# Mutating a minibinder against F165

Target, the bacterial protein F165: MTGRQDIVVSDDQIQVVVNRQNSQRPQQLYRNLQRLGIRNVHFIPLLEHDRNGMLTEDSLCSADWGRFLNSVFDIWVREDIQRISVRLFG

Starting minibinder: NVVVKKDKDDDYDVSVAFEDNLLIITIKAKKAVTVNVKVKDAKGTVMVLTVELKKDQPTVTILLKLSDSPELEVTITSDDGSYNRKFTLNI

Predicted structure:
């Protein structure tokens, strides 16, 4: 029996926010989701602009977003294709 | 370490938790409503997200992996003014 009874994760809408920094460690992020027992995932790319119209330092560019998704897909297809629904992967 | 803050009233059930640099925000609403979720650390705003909660999808869980800022303020505000709560997490 694990001691995680104070953390409750809903099955309805699971939104995982991906920014520039956490996109660089997709395995670490995905392993946390597995540990939490999450069965449905929707990844949300963080895109914020400052008052000059420029993307903020934490915003996720297209190349990092693509690389993140490819890395997560590789893990998901090997380990969880029948267990975890990832919205972008079907 | 695990930090968990909870807030529940007649219309809302909210939990904000932090474990292993993962911020976990769960919001359940008993009515259709749009909520704004803002997360701040010592340097400023880390995330702003707007989420629709509907009768057929009344619960959202937001996950944000943070690298180095354990002192966090989470503000959750409904668009109809029926919910306004600030959670401070000290890790």
């Amino acid at each position: 029996m694990t001691g995680r009874q104070d953390i409750v994760v809903s099955d309805d809408q699971i939104q995982v926010v991906v920014n520039r920094q956490n996109s660089q460690r997709p395995q670490q992020l995905y392993r946390n989701l597995q540990r939490l027992g999450i069965r449905n995932v929707h990844f949300i790319p963080l895109l914020e602009h400052d008052r000059n119209g420029m993307l903020t330092e934490d915003s996720l560019c297209s190349a990092d977003w693509g690389r993140f998704l490819n890395s997560v897909f590789d893990i998901w297809v090997r380990e969880d294709i029948q267990r975890i629904s990832v919205r972008l992967f079907g | 370490n695990v930090v968990v803050k909870k807030d529940k009233d007649d219309d809302y059930d909210v939990s904000v938790a932090f474990e292993d640099n993962l911020l976990i925000i769960t919001i359940k609403a008993k009515k259709a409503v749009t909520v704004n979720v803002k997360v701040k650390d010592a340097k400023g705003t880390v995330m702003v997200l707007t989420v629709e909660l509907k009768k057929d999808q009344p619960t959202v869980t937001i996950l944000l992996k943070l690298s180095d800022s354990p002192e966090l303020e989470v503000t959750i505000t409904s668009d109809d003014g029926s919910y306004n709560r600030k959670f401070t997490l000290n890790i």

All structures and binding effects described here are predicted by computation, and none has been measured.

Trial 1. V48T+T59H is applied to the starting design, our first template (the best design so far). Binder Val48, in strand 5, makes a backbone hydrogen bond to target Glu48, while Thr59, in strand 6, rests against target Ser10. The pair is predicted to leave the binder's hold tighter, and becomes the template. Thr48 keeps the backbone bond and adds a side-chain bond to Glu48, and His59 hydrogen-bonds to target Asp12. These polar pairings plausibly outweigh contacts lost with target Val8, Val9 and Leu36, though neither mutation is tested alone.

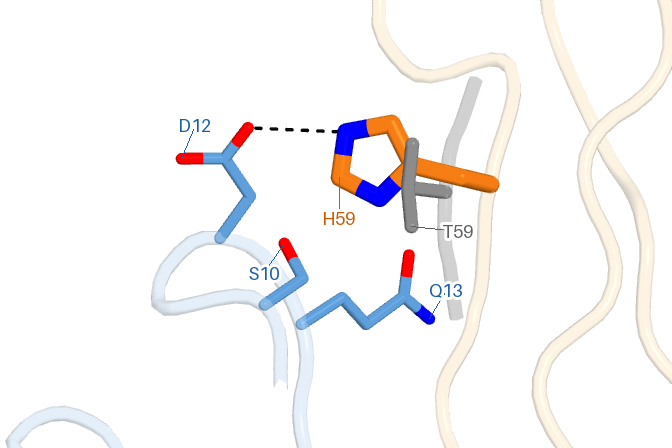
T59H near target Ser10, Asp12 and Gln13, with the old side chain gray, the new one orange and target residues blue. The close-ups each come from a single predicted structure, whose polar contacts are dashed; some don't hold up in repeat predictions, and the text doesn't count them.

Trial 2. E19Q+L63I+S67V alters Glu19, which lies against target Ile7, and loop residue Ser67, which hydrogen-bonds to target Gln21. Leu63, in strand 6, touches target Ile14 and Val16 and pairs its backbone with Gln15 and Val17. The modelled complex seems far more loosely bound, so the template stays. No reliable placement emerges. Valine cannot make the serine's hydrogen bond, but any of the mutations could be responsible.

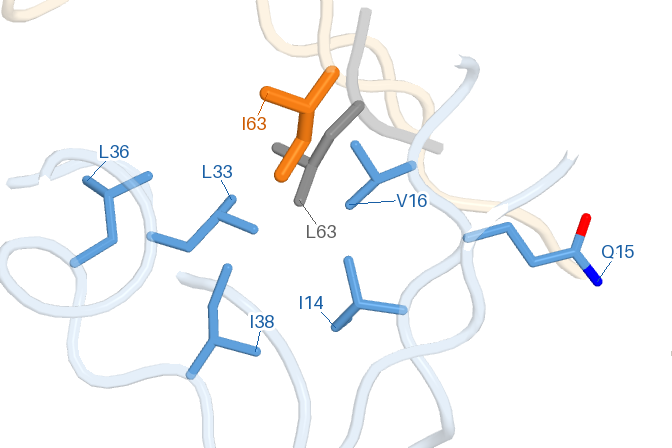
L63I among target Ile14, Val16, Leu33 and Leu36.

Trial 3. E19K+T48A+S67T changes the binder residues contacting target Ile7, Glu48 and Gln21, respectively. Predicted binding is judged much worse than the template's, and the variant is dropped. Lys19 and Thr67 keep their partners, but Ala48 retains only the backbone bond, and contacts with target Gln13 and Ile14 disappear. Losing the hydroxyl at 48 may hurt, as may placing a positive charge near target Arg4.

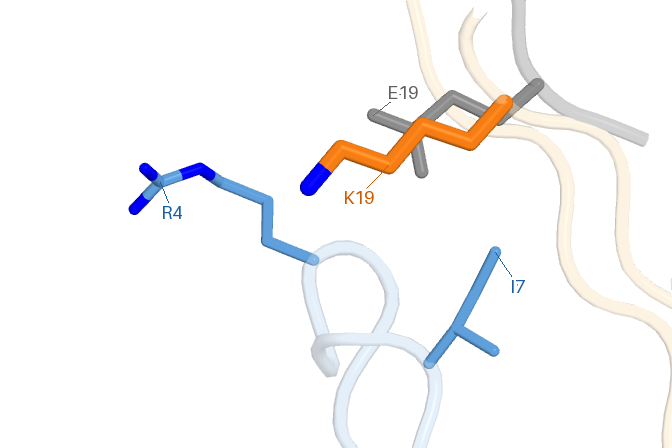
E19K beside target Arg4 and Ile7.

Trial 4. In E19Q+V46G+Q57N, Glu19 again starts against target Ile7, Val46 in strand 5 grazes target Leu46 and Glu48, and loop residue Gln57 hydrogen-bonds to target Gln13. The mutations leave the computed hold far looser and are discarded. The binder's position becomes uncertain. Glycine may destabilize the strand, and the shorter asparagine may fall short of Gln13.

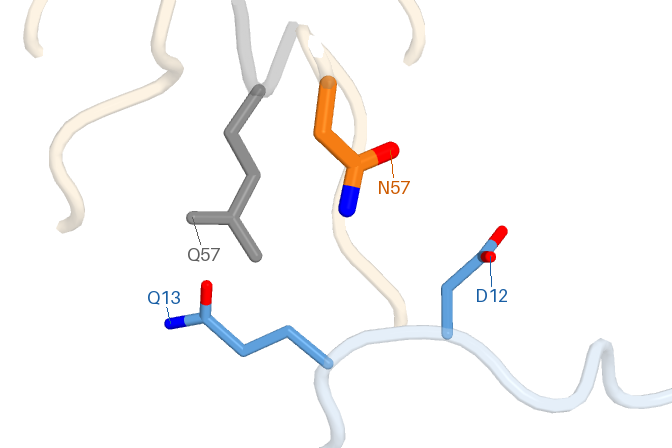
Q57N near target Asp12 and Gln13.

Trial 5. T61V+L63I falls within strand 6. Thr61 touches target Ile14 and pairs its backbone with Gln13 and Gln15, and Leu63 continues that pairing beside Ile14 and Val16. The predicted complex seems much more loosely bound, and the template stands. There is no dependable model of the contacts. Both replacements normally suit strands, so the lost hydroxyl or a poor local fit is a likelier cause than strand preference.

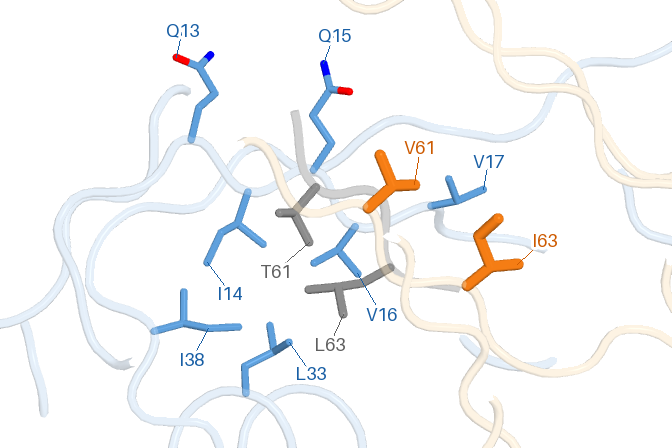
T61V and L63I along target residues Gln13 to Val17.

Trial 6. T26N+L64V+K65V replaces Thr26 in strand 3, which skims target Val8, and Leu64, which touches target Val17. Lys65 lies against target Asn22 and Asn32, with a backbone bond to Asn22. Computed binding is judged worse, so the variant is set aside. Asn26 bonds to the Val8 backbone and Val64 still meets Val17, but Val65 loses both the backbone bond and Asn32. Valine is probably too short and nonpolar for this helical patch. Binder Thr48 also loses its side-chain bond.

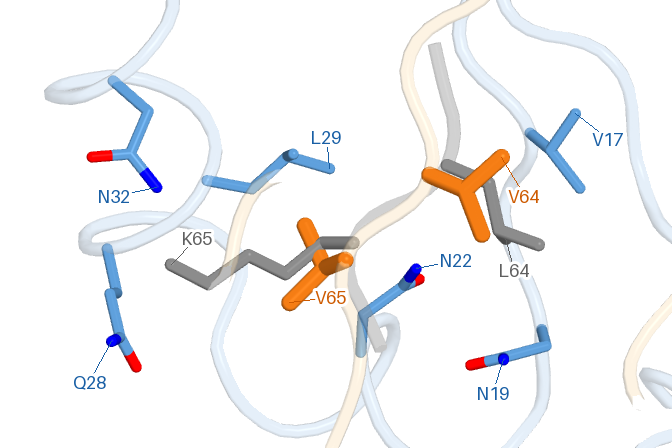
L64V and K65V near target Val17, Asn22, Gln28 and Asn32.

Trial 7. I24L+L63N changes Ile24 in strand 3, lightly touching target Ile7 and Leu36, and Leu63, seated against target Ile14 and Val16. The predicted hold is far looser, and neither mutation is kept. No trustworthy binding arrangement is found. Asparagine would bring a polar amide into hydrophobic surroundings, a likely penalty, although I24L may contribute.

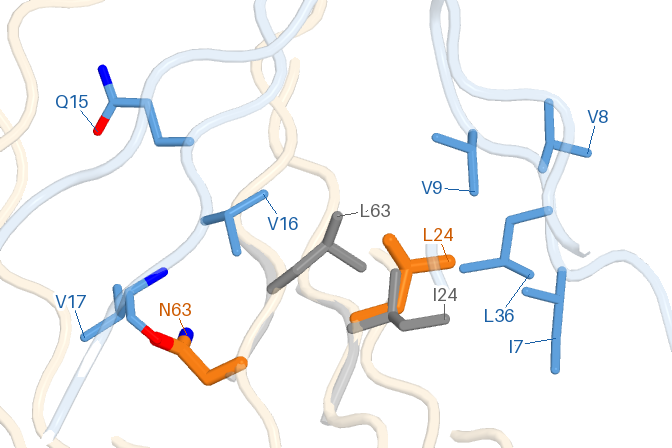
I24L and L63N, laid onto the template's pose, near target Ile7, Val16 and Leu36.

Trial 8. V4A+L64Y involves Val4 in strand 1, touching target Ile7, and Leu64, touching target Val17. The modelled complex seems far more loosely bound, leaving the template in place. The binder has no well-defined position. Alanine offers Ile7 less nonpolar surface, and tyrosine may crowd the paired strands.

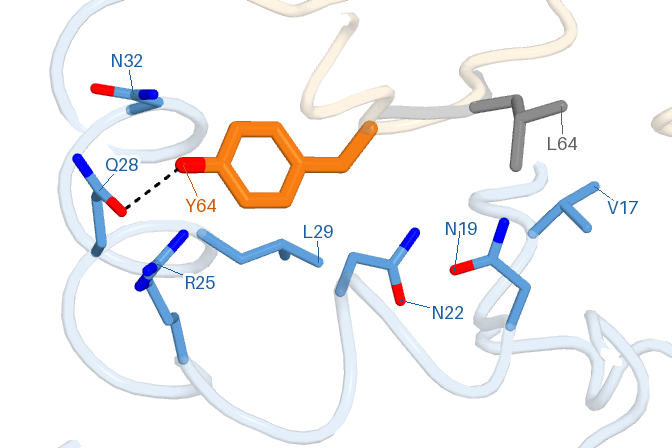
L64Y near target Val17, Asn19 and Asn22.

Trial 9. Q57N+H59F+I62E replaces Gln57 and His59, hydrogen-bonded to target Gln13 and Asp12 respectively, and Ile62, which brushes target Gln15 and Val17. Predicted binding is judged much worse, and the set is rejected. The new contacts cannot be read reliably. Phenylalanine cannot keep the bond to Asp12, and Glu62 may put a charge where it is poorly solvated.

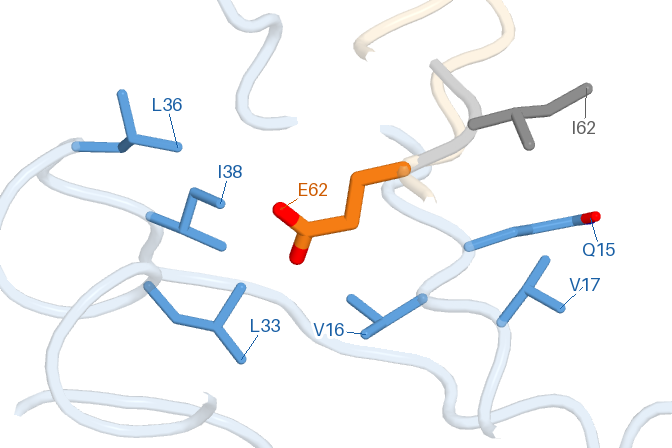
I62E, laid onto the template's pose, near target Gln15, Val16 and Val17.

Trial 10. Q57D+V60G+L63F changes Gln57 at target Gln13, Val60 in strand 6 against target Gln13 and Gln15, and Leu63 at target Ile14 and Val16. The expected hold becomes far looser, so the template is retained. No convincing complex is obtained. Glycine could loosen the pairing strand, and phenylalanine may be too bulky at 63.

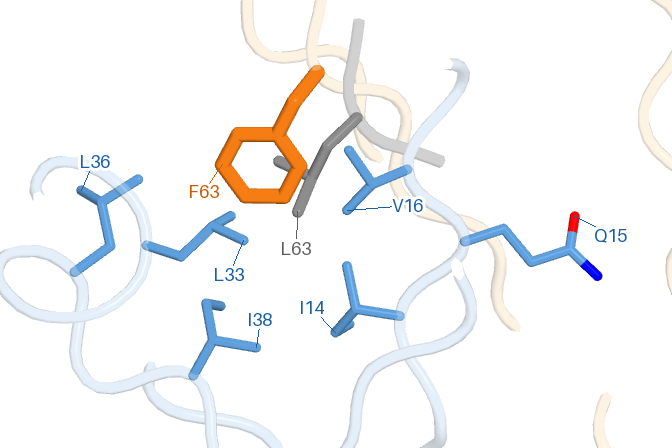
L63F among target Ile14, Val16, Leu33 and Leu36.

Trial 11. K6E+L49W alters Lys6 in strand 1, salt-bridged to target Asp6, and Leu49 in strand 5, just reaching target Gln15 and Ile44. The computed complex seems more loosely bound, and the pair is dropped. Trp49 spreads over target Val17, Ile44 and Leu46, but binder Met47 loses Val17, and Glu6 has no lasting partner. Replacing attraction to Asp6 with repulsion may cost more than the larger ring supplies.

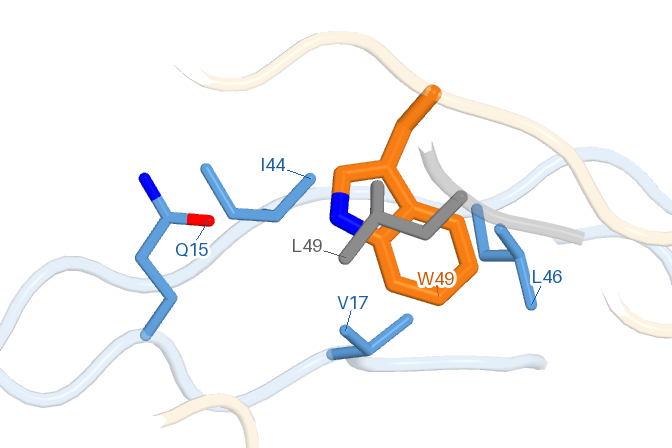
L49W beside target Gln15, Val17, Ile44 and Leu46.

Trial 12. K6H+T45Y+L49A revisits Lys6, with its salt bridge to target Asp6. In strand 5, Thr45 grazes target Glu48, and Leu49 grazes target Gln15 and Ile44. Predicted binding is judged far worse, and the template is unchanged. The binder cannot be placed with confidence. Histidine, usually neutral, is a poor salt-bridge partner, while the size changes may disturb strand 5.

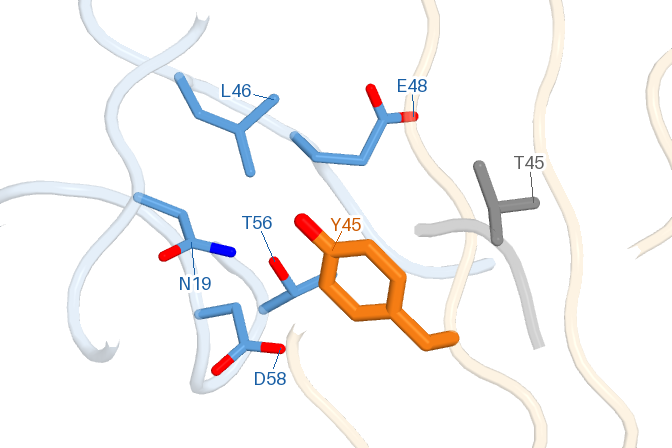
T45Y, laid onto the template's pose, near target Leu46, Glu48 and Thr56.

Trial 13. V2A+L63V shortens Val2, a loop residue in slight contact with target Ile7, and Leu63, against target Ile14 and Val16. The predicted hold stays about as it was, so the template is kept. Ala2 makes no stable contact. Val63 loses Ile14 but preserves Val16 and the backbone pairing, while binder Leu22 and Ile24 gain target Asn32 and Leu36. A small hydrophobic residue appears sufficient at 63.

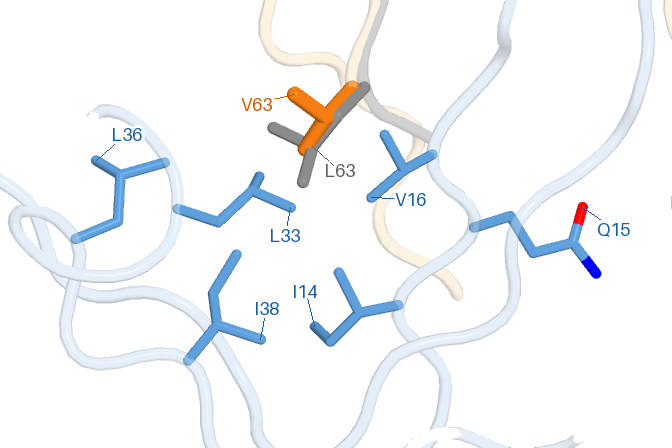
L63V among target Ile14, Val16, Leu33 and Leu36.

Trial 14. V60T+L63V+K65R runs along strand 6. Val60 touches target Gln13 and Gln15, Leu63 touches target Ile14 and Val16, and Lys65 touches target Asn22 and Asn32. The modelled complex seems more tightly bound and becomes the template. Thr60 hydrogen-bonds to Gln15, Val63 keeps all the leucine's partners, and Arg65 bonds to target Gln28 and Asn32 while touching Leu29. Binder Asp20 also bonds to Asn32. Matching target amides with polar groups probably helps, though the credit cannot be divided.

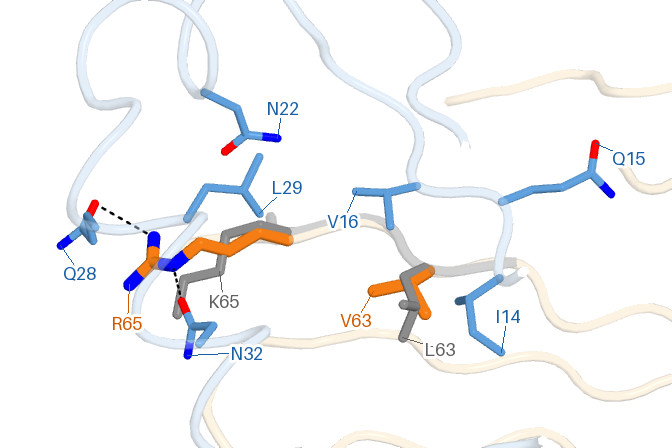
L63V and K65R near target Ile14, Val16, Gln28 and Asn32.

Trial 15. E19L+R65T replaces Glu19, against target Ile7, and Arg65, hydrogen-bonded to target Asn22, Gln28 and Asn32. Computed binding is judged much worse, and the variant is discarded. Leu19 adds target Leu36, and Thr65 bonds to target Asn19 and Asn22 but no longer reaches Gln28, Leu29 or Asn32. As with Val65, insufficient length is a plausible cause, though losing the charge at 19 may also matter.

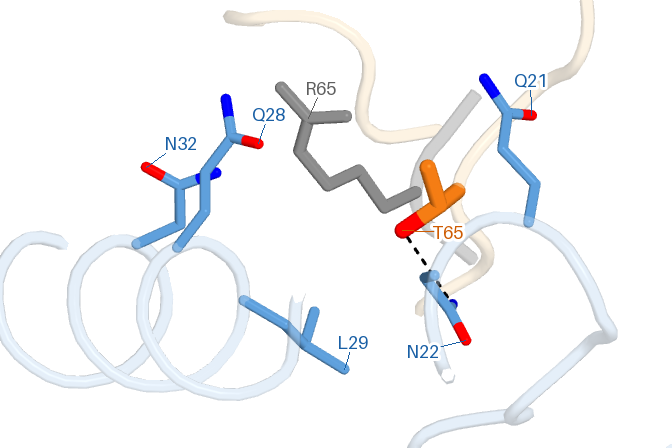
R65T near target Asn22, Gln28, Leu29 and Asn32.

Trial 16. H59T+R65K restores starting residues in place of His59, bonded to target Asp12, and Arg65, whose side chain bonds to target Gln28 and Asn32. The predicted hold is tighter, making this the template. Thr59 returns to target Ser10, and Lys65 spans Asn22, Gln28 and Asn32, bonding to Asn32. Binder Ser15 and Thr26 engage target Val8, while Asp20 releases Asn32. The contacts do not clearly explain the gain, but His59 and Arg65 are evidently dispensable in this background.

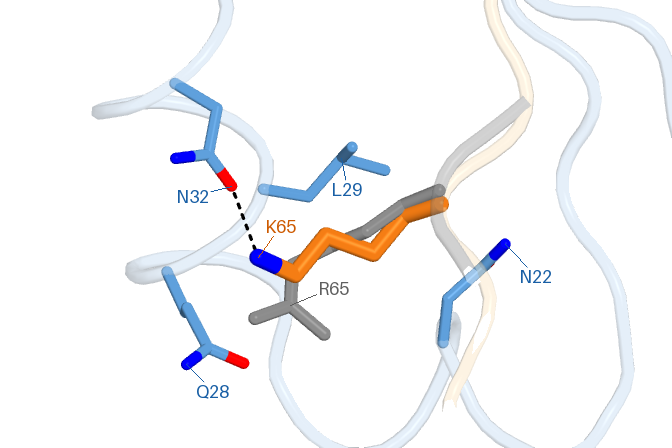
R65K near target Asn22, Gln28, Leu29 and Asn32.

Trial 17. L22S+M47V changes Leu22 in strand 3, against target Asn32, and Met47 in strand 5, across target Val17 and Leu46. The predicted complex seems far more loosely bound, so the template stays. No reliable pose results. Both replacements are shorter and probably leave gaps in the packing.

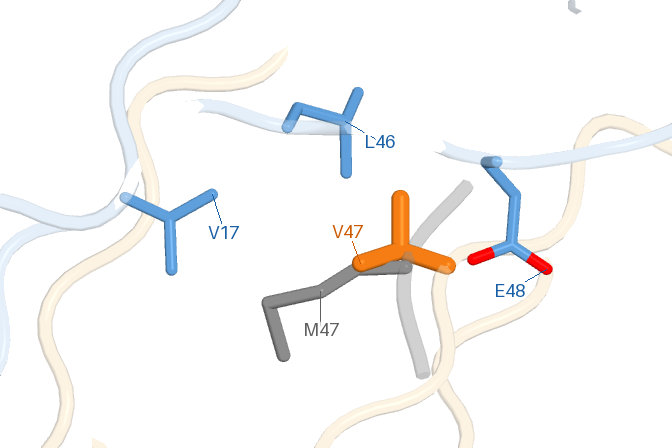
M47V, laid onto the template's pose, near target Val17, Leu46 and Glu48.

The best design overall comes from trial 16 and differs from the start by V48T+V60T+L63V. It is predicted to bind far better, and its interface is modelled with confidence.

Final minibinder: NVVVKKDKDDDYDVSVAFEDNLLIITIKAKKAVTVNVKVKDAKGTVMTLTVELKKDQPTTTIVLKLSDSPELEVTITSDDGSYNRKFTLNI

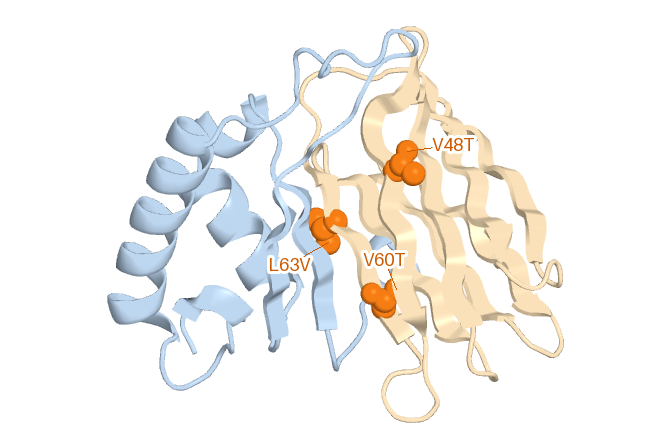
The whole final complex, with the target pale blue, the binder pale orange and side chains that differ from the start as orange spheres.

The predictions favor a binder whose strand 6 pairs with the target's strand from Gln13 to Val17, through the backbones of binder Thr61 and Val63. Position 63 suits valine or leucine against target Ile14 and Val16. Binder Met47 and Leu64 cover target Val17, and Ala17 and Ile24 provide nonpolar surface for target Ile7.

Around this core, the models favor threonines at binder positions 48 and 60, which keep valine's shape while hydrogen-bonding to target Glu48 and Gln15. Position 65 appears to need a long, basic side chain that reaches target Gln28 and Asn32. Binder Lys6 beside target Asp6, and Asp20 salt-bridged to target Arg35, supply complementary charges.

The predictions discourage short residues at binder position 65, isoleucine, asparagine or phenylalanine at 63, glycine in the contacting strands, and replacing Lys6, Glu19, Met47 or Gln57. Since every trial combines mutations, these cautions are inferences from the combinations tried.